Researcher: The target is adenylyl-sulfate kinase, and the sequence shown may be one domain of it.
Target sequence: MKQKKVFVVWLTGVSGAGKSTLANLLKQQLDARGLRTYLLDGDTLRNGLNQDLGFSDADRRENIRRTAEVARLMMDAGFIVIAALISPFRDARSRARARFAPGTFIEVFVDVALEVAEARDPKGLYVLARQGAIPQFTGIGSAYENPLSPEVHVRTAETSPSECIATIMQKLPLDTDVGAP
Starting binder: DDDDDDDDEEEEEEERRERDEKILKEIAKEFRKLPNPRERLQKGIKRLKGYKQLKWLREVLEEALKEYQ

Predicted structure:
Amino acid sequence: MKQKKVFVVWLTGVSGAGKSTLANLLKQQLDARGLRTYLLDGDTLRNGLNQDLGFSDADRRENIRRTAEVARLMMDAGFIVIAALISPFRDARSRARARFAPGTFIEVFVDVALEVAEARDPKGLYVLARQGAIPQFTGIGSAYENPLSPEVHVRTAETSPSECIATIMQKLPLDTDVGAP
Amino acid sequence: DDDDDDDDEEEEEEERRERDEKILKEIAKEFRKLPNPRERLQKGIKRLKGYKQLKWLREVLEEALKEYQ
């Protein structure tokens, strides 16, 4: 049986940037094309394997490392993976990327000014962080390091979700079989 | 300073990470011997049985198996 091309779409950005919205829409688009996909959401990961991890920089790096390992395993099983997590550190994202063959790691910088993300506050997390309930919240008590060379860069304050997905879809290695005869 | 306690905890955590990574590498090798995603997911689920620290991953594979069907 010929293997269809698999890859990971790695959405990075601050909380409230729109990662979950885009990840779910992307999954819907790929599923509609008959592709097998699996979504790894940072919130879901923290409720599972990563629930033992706190919010230190070391724990955030370990979260990224574990997510990359799971993504690699799911790709080996035949799934296109959508990973949606803050992943704030360039070096950790670079180490994650290094686990994948060239062209199979699609980094999407989901960009928003912090002020816009905080005004959105879709999960109420910025309010809690400002009240001190979440120490070291990324963007308030801890840094986010913008990607320098993402495959895709979308600005969600200026571009509709539909337009963002269209941009992402254009960069995906669709219609090409990995290991074609 | 109190570096001694930190060193012991870091060493135990590193050993745990190495053990987990070894299991995942073994599973990936087994996947390459199997012809389709269903059999791969089933093998992964079986290999992760009893690993409390990787129970979440086993559940991820179980969920994927349901969606694949």
Nothing here has been assayed; the structures and every effect on binding are a model's predictions. First design: L24I in the binder's helix 1 with A64S in its helix 3. Sort the pair into one of three bins: stronger binder, weaker binder, or no change.

Modeller: Weaker binder, by prediction. In the starting design, the binder's Leu24 lies against the target's Glu69, and its Ala64 sits on the target's Tyr38. With both swaps in place, the model no longer settles on a reliable pose, so there are no new contacts to read. One possible reason is that Ser64 puts a polar group where a small nonpolar one met an aromatic ring, but the two swaps can't be separated. The starting design remains the best design so far.

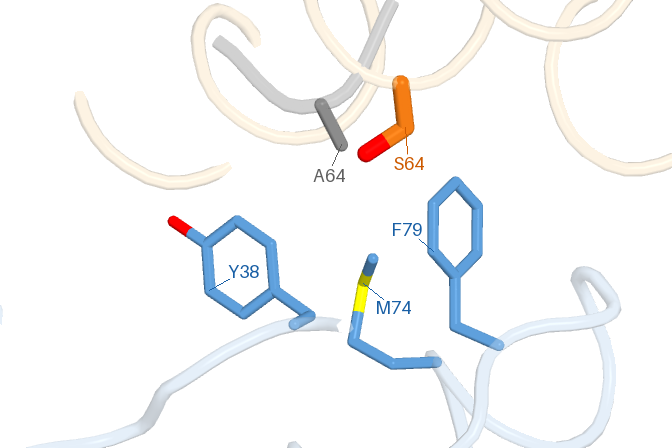
A64S in close-up, with the old side chain in gray, the new one in orange and the target's Tyr38, Met74 and Phe79 in blue. Each close-up shows one of several predicted models, with close polar atoms joined by dashes; the text counts only contacts that most of the models share.

Researcher: Next, R40Y in helix 2 with L61G in helix 3. Classify the effect of the pair on binding to the target as increased, decreased, or unchanged.

Modeller: Decreased, and by a large margin in the predictions. The binder's Arg40 makes a hydrogen bond to the backbone of the target's Asp76 and rests on Ala77, while Leu61 only grazes Met74. After the swaps, the model offers no pose it trusts. Tyrosine lacks arginine's positive charge and long, flexible reach, which may cost the contact at Asp76. Glycine also removes a whole side chain at 61, so the blame could be shared. The starting design still leads.

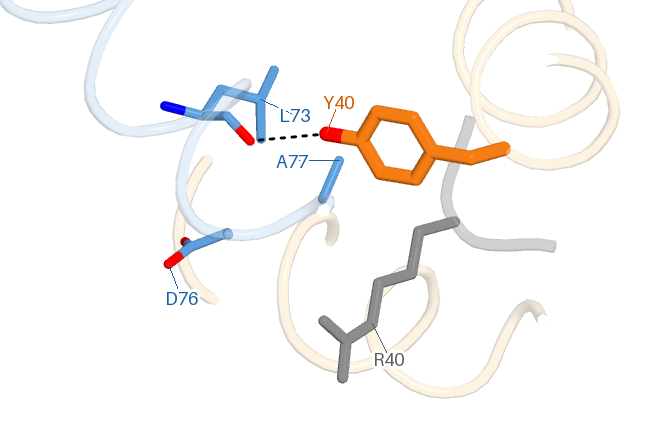
R40Y in close-up, with the target's Leu73, Asp76 and Ala77.

Researcher: I'm tempted to drop E21A, in helix 1, from the panel. Would that mean missing a better binder?

Modeller: Yes, keep it; it is predicted to bind far better, and it becomes the best design so far. The binder's Glu21 sits close to the target's Glu69, two negative charges facing each other. Ala21 has no charge and makes only a light contact with the target's Arg65. The likely gain is relief from that repulsion. The pose shifts too: the binder's Arg17 leaves Arg65 and forms salt bridges with the target's Asp52 and Asp59, although it now lies near another arginine, Arg66. Phe31 gives up its contact with Ala77.

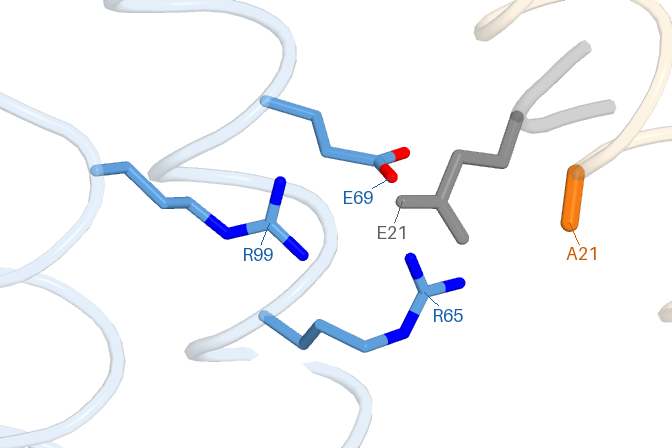
E21A in close-up, with the target's Arg65, Glu69 and Arg99.

Researcher: On top of that, K25N in helix 1 with L57A in helix 3. Stronger binder, weaker binder, or no change?

Modeller: Stronger binder, according to the model, and the pair is carried forward. Lys25 has no steady contact with the target, whereas Asn25 hydrogen-bonds to the target's Arg72. A neutral polar side chain plausibly suits an arginine better than a lysine does, since lysine is also positive. Leu57 rests on the target's Val70, and Ala57 only brushes it, so that swap gives up some contact. The pose moves again: Arg17 returns to Arg65 and loses its two salt bridges, while Ala28 now meets Asp76. The predictions don't show how much each swap contributes.

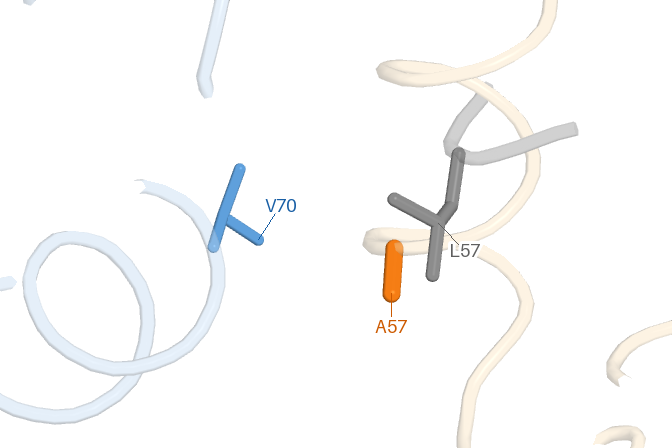
L57A in close-up, with the target's Val70.

Researcher: Now R40N in helix 2 with E59L in helix 3. Is predicted binding increased, decreased, or unchanged?

Modeller: Decreased, the model expects, so the best design so far stands. Arg40 again starts with its hydrogen bond to the backbone of the target's Asp76 and its contact with Ala77. Asn40 keeps Ala77 but loses the hydrogen bond, perhaps because its side chain is shorter. The binder's Arg32 partly compensates with a salt bridge to Asp76. At 59, a glancing touch on the target's Asn47 becomes a glancing touch on Gly48, and nearby Val60 trades Met74 for Leu49. The share owed to each swap is unknown.

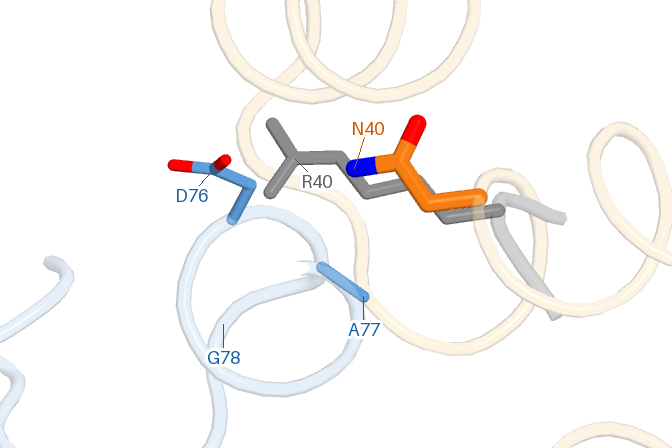
R40N in close-up, with the target's Asp76, Ala77 and Gly78.

Researcher: I'm tempted to drop the pair F31E, in helix 1, and E59R, in helix 3. Would I be missing a better binder?

Modeller: No, drop it; binding is predicted to decline sharply. The binder's Phe31 is a broad aromatic contact, lying against the target's Leu73, Asp76 and Ala77. With Glu31 and Arg59 the model finds no dependable pose. Glutamate would bring a negative charge towards Asp76 and lose the greasy surface that suits Leu73 and Ala77, which probably hurts. Glu59 had only a faint contact with Asn47, but E59R can't be cleared of blame. The best design is unchanged.

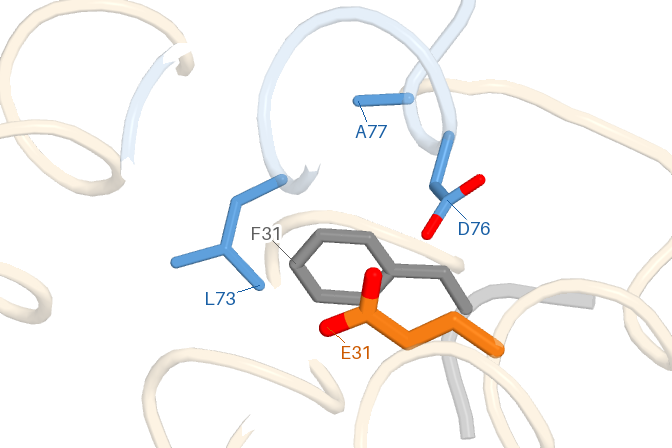
F31E in close-up, with the target's Leu73, Asp76 and Ala77.

Researcher: P35K, in the loop between helices 1 and 2, goes with P37Y at the start of helix 2. Which bin: stronger, weaker, or no change?

Modeller: Weaker, and much weaker in the predictions. The contacts don't explain it. Position 35 has no steady contact with the target before or after. Both Pro37 and Tyr37 sit on the target's Arg36 and Phe79, and Val60 even gains a contact with Leu49. Losing two prolines may loosen the binder's own loop, since proline is unusually rigid, but that is only an inference. The pair is not kept.

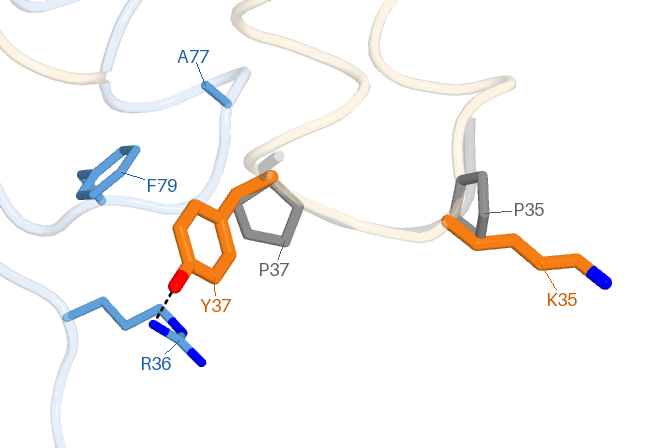
P37Y and P35K in close-up, with the target's Arg36, Ala77 and Phe79.

Researcher: D8T changes the acidic stretch at the front of the binder. Classify its effect on binding as increased, decreased, or unchanged.

Modeller: Unchanged, or very nearly so, in the model's estimate. Neither Asp8 nor Thr8 makes steady contact with the target, so removing this one negative charge probably has little to act on. The swap is not carried forward, and the best design so far keeps Asp8.

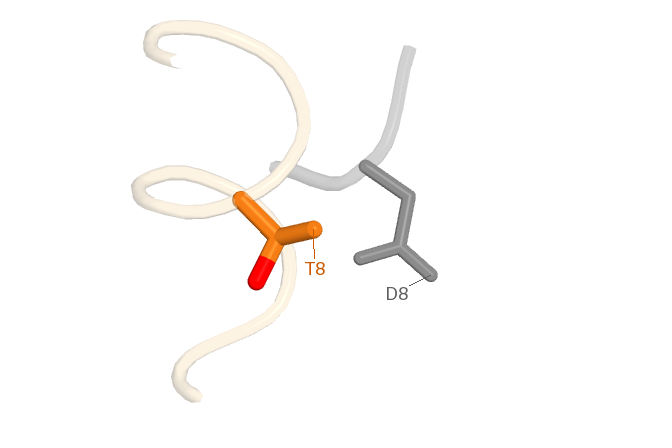
D8T in close-up, with no target residue near enough to be drawn.

Researcher: I'm tempted to drop N25Y, in helix 1, paired with R40L, in helix 2. Would that lose a better binder?

Modeller: No, leave it out; the predicted binding is far worse. Asn25 has its hydrogen bond to the target's Arg72, and Arg40 has its hydrogen bond to the backbone of Asp76 plus its contact with Ala77. The model has no firm pose for Tyr25 and Leu40 together. Leucine can't form a side-chain hydrogen bond, so the link at Asp76 is probably lost, while tyrosine is much bulkier than asparagine. Either swap, or both, could be responsible. The best design stays put.

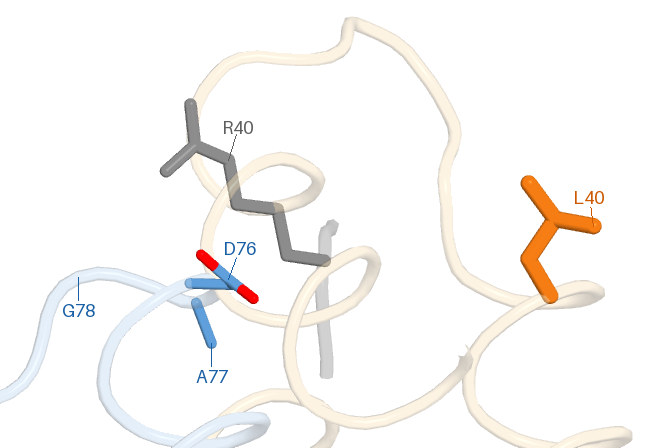
R40L laid onto the earlier design's pose, with the target's Asp76, Ala77 and Gly78.

Researcher: P37L, on its own, in helix 2. Sort it: stronger binder, weaker binder, or no change.

Modeller: Weaker binder, as predicted, so Pro37 stays. Leu37 still covers the target's Arg36 and Phe79 and even adds Ala77. Around it, though, things move: Arg40's hydrogen bond passes from the backbone of Asp76 to that of Ala77, and both Leu41 and Ala64 lose Met74. A larger side chain at 37 may push its neighbours out of place, so more contact at one position doesn't guarantee a better design.

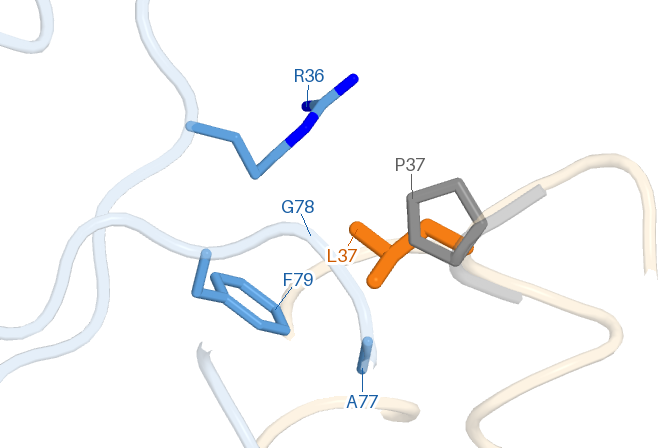
P37L in close-up, with the target's Arg36, Ala77, Gly78 and Phe79.

Researcher: A21K in helix 1 with L41F in helix 2. Does predicted binding increase, decrease, or stay unchanged?

Modeller: It decreases, and steeply. Ala21 lightly touches the target's Glu69 and Arg99, and Leu41 lies against Met74 and Phe79. No reliable pose comes back for Lys21 and Phe41. Lysine might attract Glu69 but would repel Arg99, and phenylalanine is bulkier than the leucine it replaces. Size is a plausible problem at both positions, though the pair doesn't show which matters more. Ala21 and Leu41 remain in the best design so far.

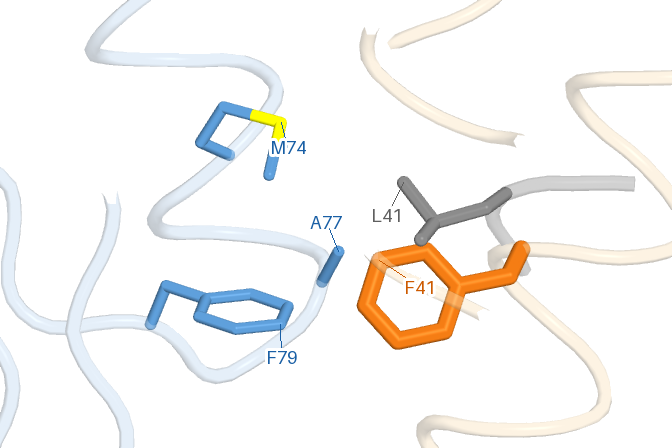
L41F in close-up, with the target's Met74, Ala77 and Phe79.

Researcher: I'm tempted to drop A64I, in helix 3, from the panel. Would that mean missing a better binder?

Modeller: No, drop it; the model has it binding far worse. Ile64 touches the same two target residues as Ala64, Tyr38 and Met74. The cost appears next door: Val60 loses Tyr38 and Met74, and Leu61 loses Met74. New hydrogen bonds from Glu67 to Tyr38 and from Tyr68 to Arg36, along with Val60's new contact with Leu49, don't make up for it. The extra bulk probably crowds a spot that suits alanine. This swap was made alone, so the decline belongs to it.

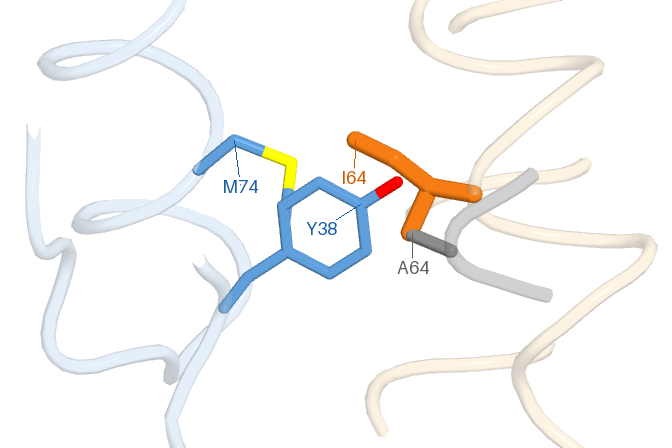
A64I in close-up, with the target's Tyr38 and Met74.

Researcher: Two tryptophans in helix 1: R17W and A28W. Stronger, weaker, or no change?

Modeller: Weaker, by a wide margin in the predictions. In the best design so far, Arg17 has a salt bridge with the target's Glu62 while lying close to Arg65, and small Ala28 rests on Asp76. With both tryptophans, the model can't place the binder with confidence. Trp17 gives up the charge that pairs with Glu62, and Trp28 is far larger than alanine, so lost charge and crowding are both reasonable suspects. Neither swap is kept.

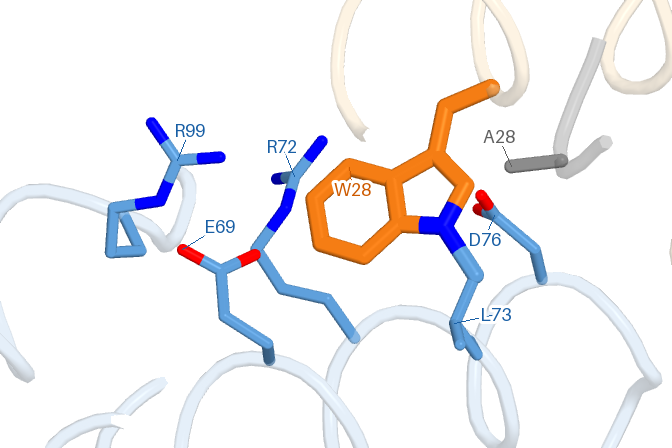
A28W in close-up, with the target's Glu69, Arg72, Leu73, Asp76 and Arg99.

Researcher: R17E in helix 1 with P37T in helix 2. Classify the effect on binding as increased, decreased, or unchanged.

Modeller: Increased, the model predicts, and this becomes the best design so far. Glu17 reverses the charge: it gains a salt bridge with the target's Arg65, where arginine had faced arginine, but now sits near Glu62, another negative residue. Thr37 keeps Arg36 and Phe79, adds Ala77, and its side chain hydrogen-bonds to the backbone of Ala77. Small and polar seems to work here. Leu41 loses Met74 and Tyr68 loses Phe79, evidently a tolerable price. The two swaps arrive together, so the credit can't be divided.

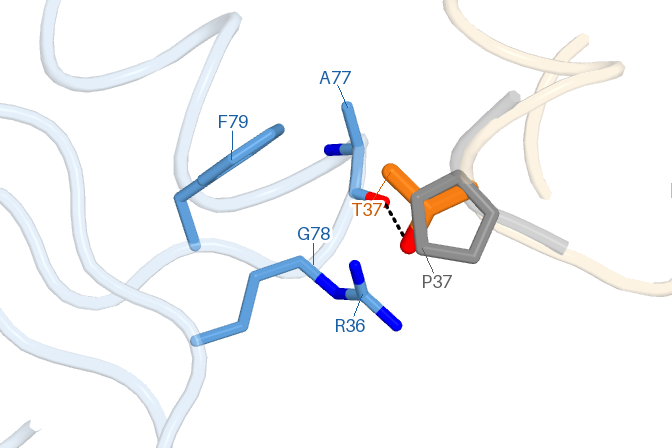
P37T in close-up, with the target's Arg36, Ala77, Gly78 and Phe79.

Researcher: I'm tempted to drop L24E, in helix 1, with Y68K, in helix 3. Would a better binder be lost?

Modeller: No, drop it; predicted binding falls a long way. Leu24 lies on the target's Glu69, and Tyr68 lies on Arg36. The model reaches no trustworthy pose with the new pair. Both swaps would set like charges near each other, Glu24 by Glu69 and Lys68 by Arg36, so repulsion is a likely cause. How much comes from each is unresolved, and the best design is unchanged.

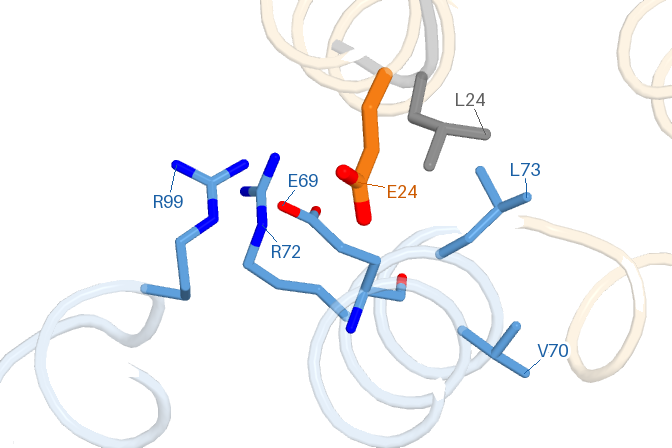
L24E laid onto the earlier design's pose, with the target's Glu69, Val70, Arg72, Leu73 and Arg99.

Researcher: Position 24 again, as L24G, with E63D in helix 3. Which of the three bins?

Modeller: Weaker binder, with another large predicted drop. Leu24 starts from the same contact with the target's Glu69, and Glu63 just reaches Tyr38. No pose is reliable afterwards. Glycine has no side chain to cover the target and tends to loosen a helix, which may be the larger problem; E63D keeps the charge and only shortens the side chain. Still, the pair was not split. Leu24 and Glu63 stay.

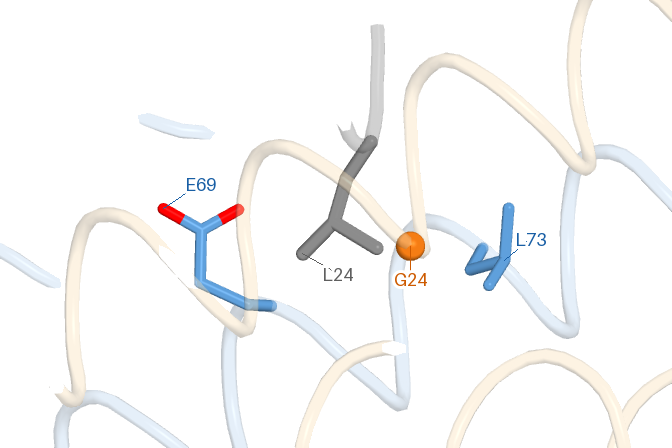
L24G laid onto the earlier design's pose, with the target's Glu69 and Leu73.

Researcher: N25Q in helix 1, alone. Is binding increased, decreased, or unchanged?

Modeller: Unchanged, near enough, in the predictions. Asn25 hydrogen-bonds to the target's Arg72; Gln25 only skims it, and Val60 loses Met74. Those losses might suggest a decline, yet the model sees almost none. Glutamine is also neutral and polar, which may be why it is tolerated. The best design so far keeps Asn25.

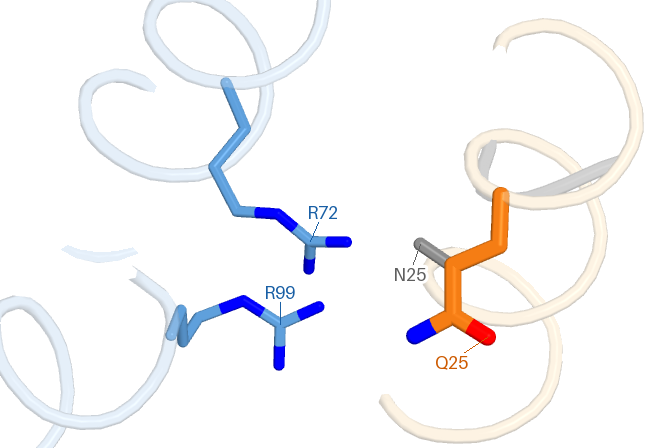
N25Q in close-up, with the target's Arg72 and Arg99.

Researcher: I'm tempted to drop L48Q, in helix 2, from the panel. Would that mean missing a better binder?

Modeller: No, it can go; the model expects much weaker binding. Leu48 barely reaches the target's Leu73, and with Gln48 there is no confident placement. So slight a contact doesn't account for so large a drop. Leucine may matter more to how the binder's own helices hold together, where a polar side chain would fit poorly, but the contacts can't confirm that.

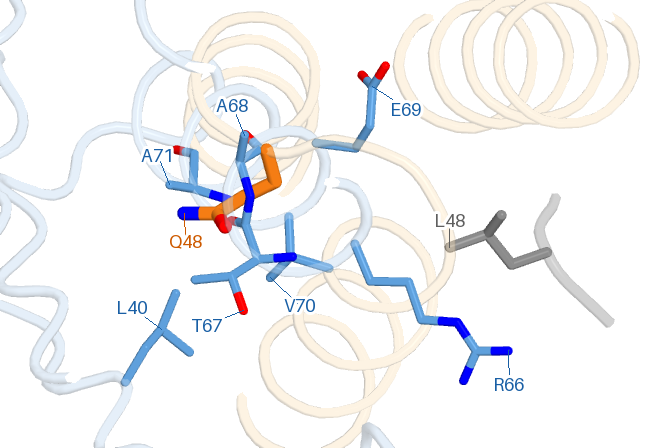
L48Q laid onto the earlier design's pose, with the target's Leu40, Arg66, Thr67, Ala68, Glu69, Val70 and Ala71.

Researcher: Which design is the overall best, then?

Modeller: The one that brought in R17E and P37T, on top of E21A, K25N and L57A. It is predicted to bind far better than the starting design, with a confident interface.
Final binder: DDDDDDDDEEEEEEEREERDAKILNEIAKEFRKLPNTRERLQKGIKRLKGYKQLKWAREVLEEALKEYQ

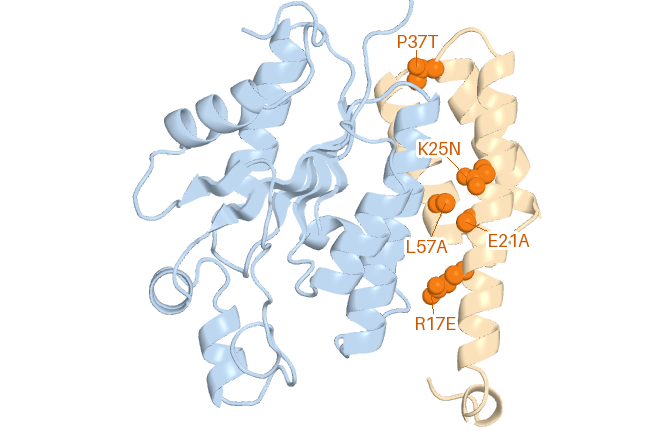
The whole final complex, with the target in pale blue, the binder in pale orange and the side chains that differ from the start as orange spheres.

Researcher: What does this target want from a binder?

Modeller: The predictions favor a nonpolar core edged with matched charges. On the binder, Ile27, Phe31, Leu41, Trp56, Val60 and Leu61 cover a target surface that includes Leu49, Val70, Leu73, Met74, Ala77 and Phe79. Leu24 belongs with them: isoleucine, glutamate and glycine all did worse there, though always beside a second swap.

Some positions call for small side chains. Ala64 is the clearest, since isoleucine alone was costly. Ala21 is better than glutamate near the target's Glu69, and lysine did badly there in a pair. Ala28 probably needs to stay small too, though its tryptophan was tested only with another.

At the edges, polarity and charge matter. Position 25 wants a neutral polar residue near the target's Arg72, with asparagine and glutamine about equal. Position 17 seems to favor glutamate facing Arg65. Arg40 looks worth keeping for the backbone of Asp76, as tyrosine, asparagine and leucine each appeared in a losing pair. Position 37 appears to suit threonine; leucine alone was worse.

Avoid placing like charges together, adding bulk where the fit is already close, and judging a swap by its own contacts alone. Leu48 scarcely touches the target, yet replacing it was predicted to cost a great deal.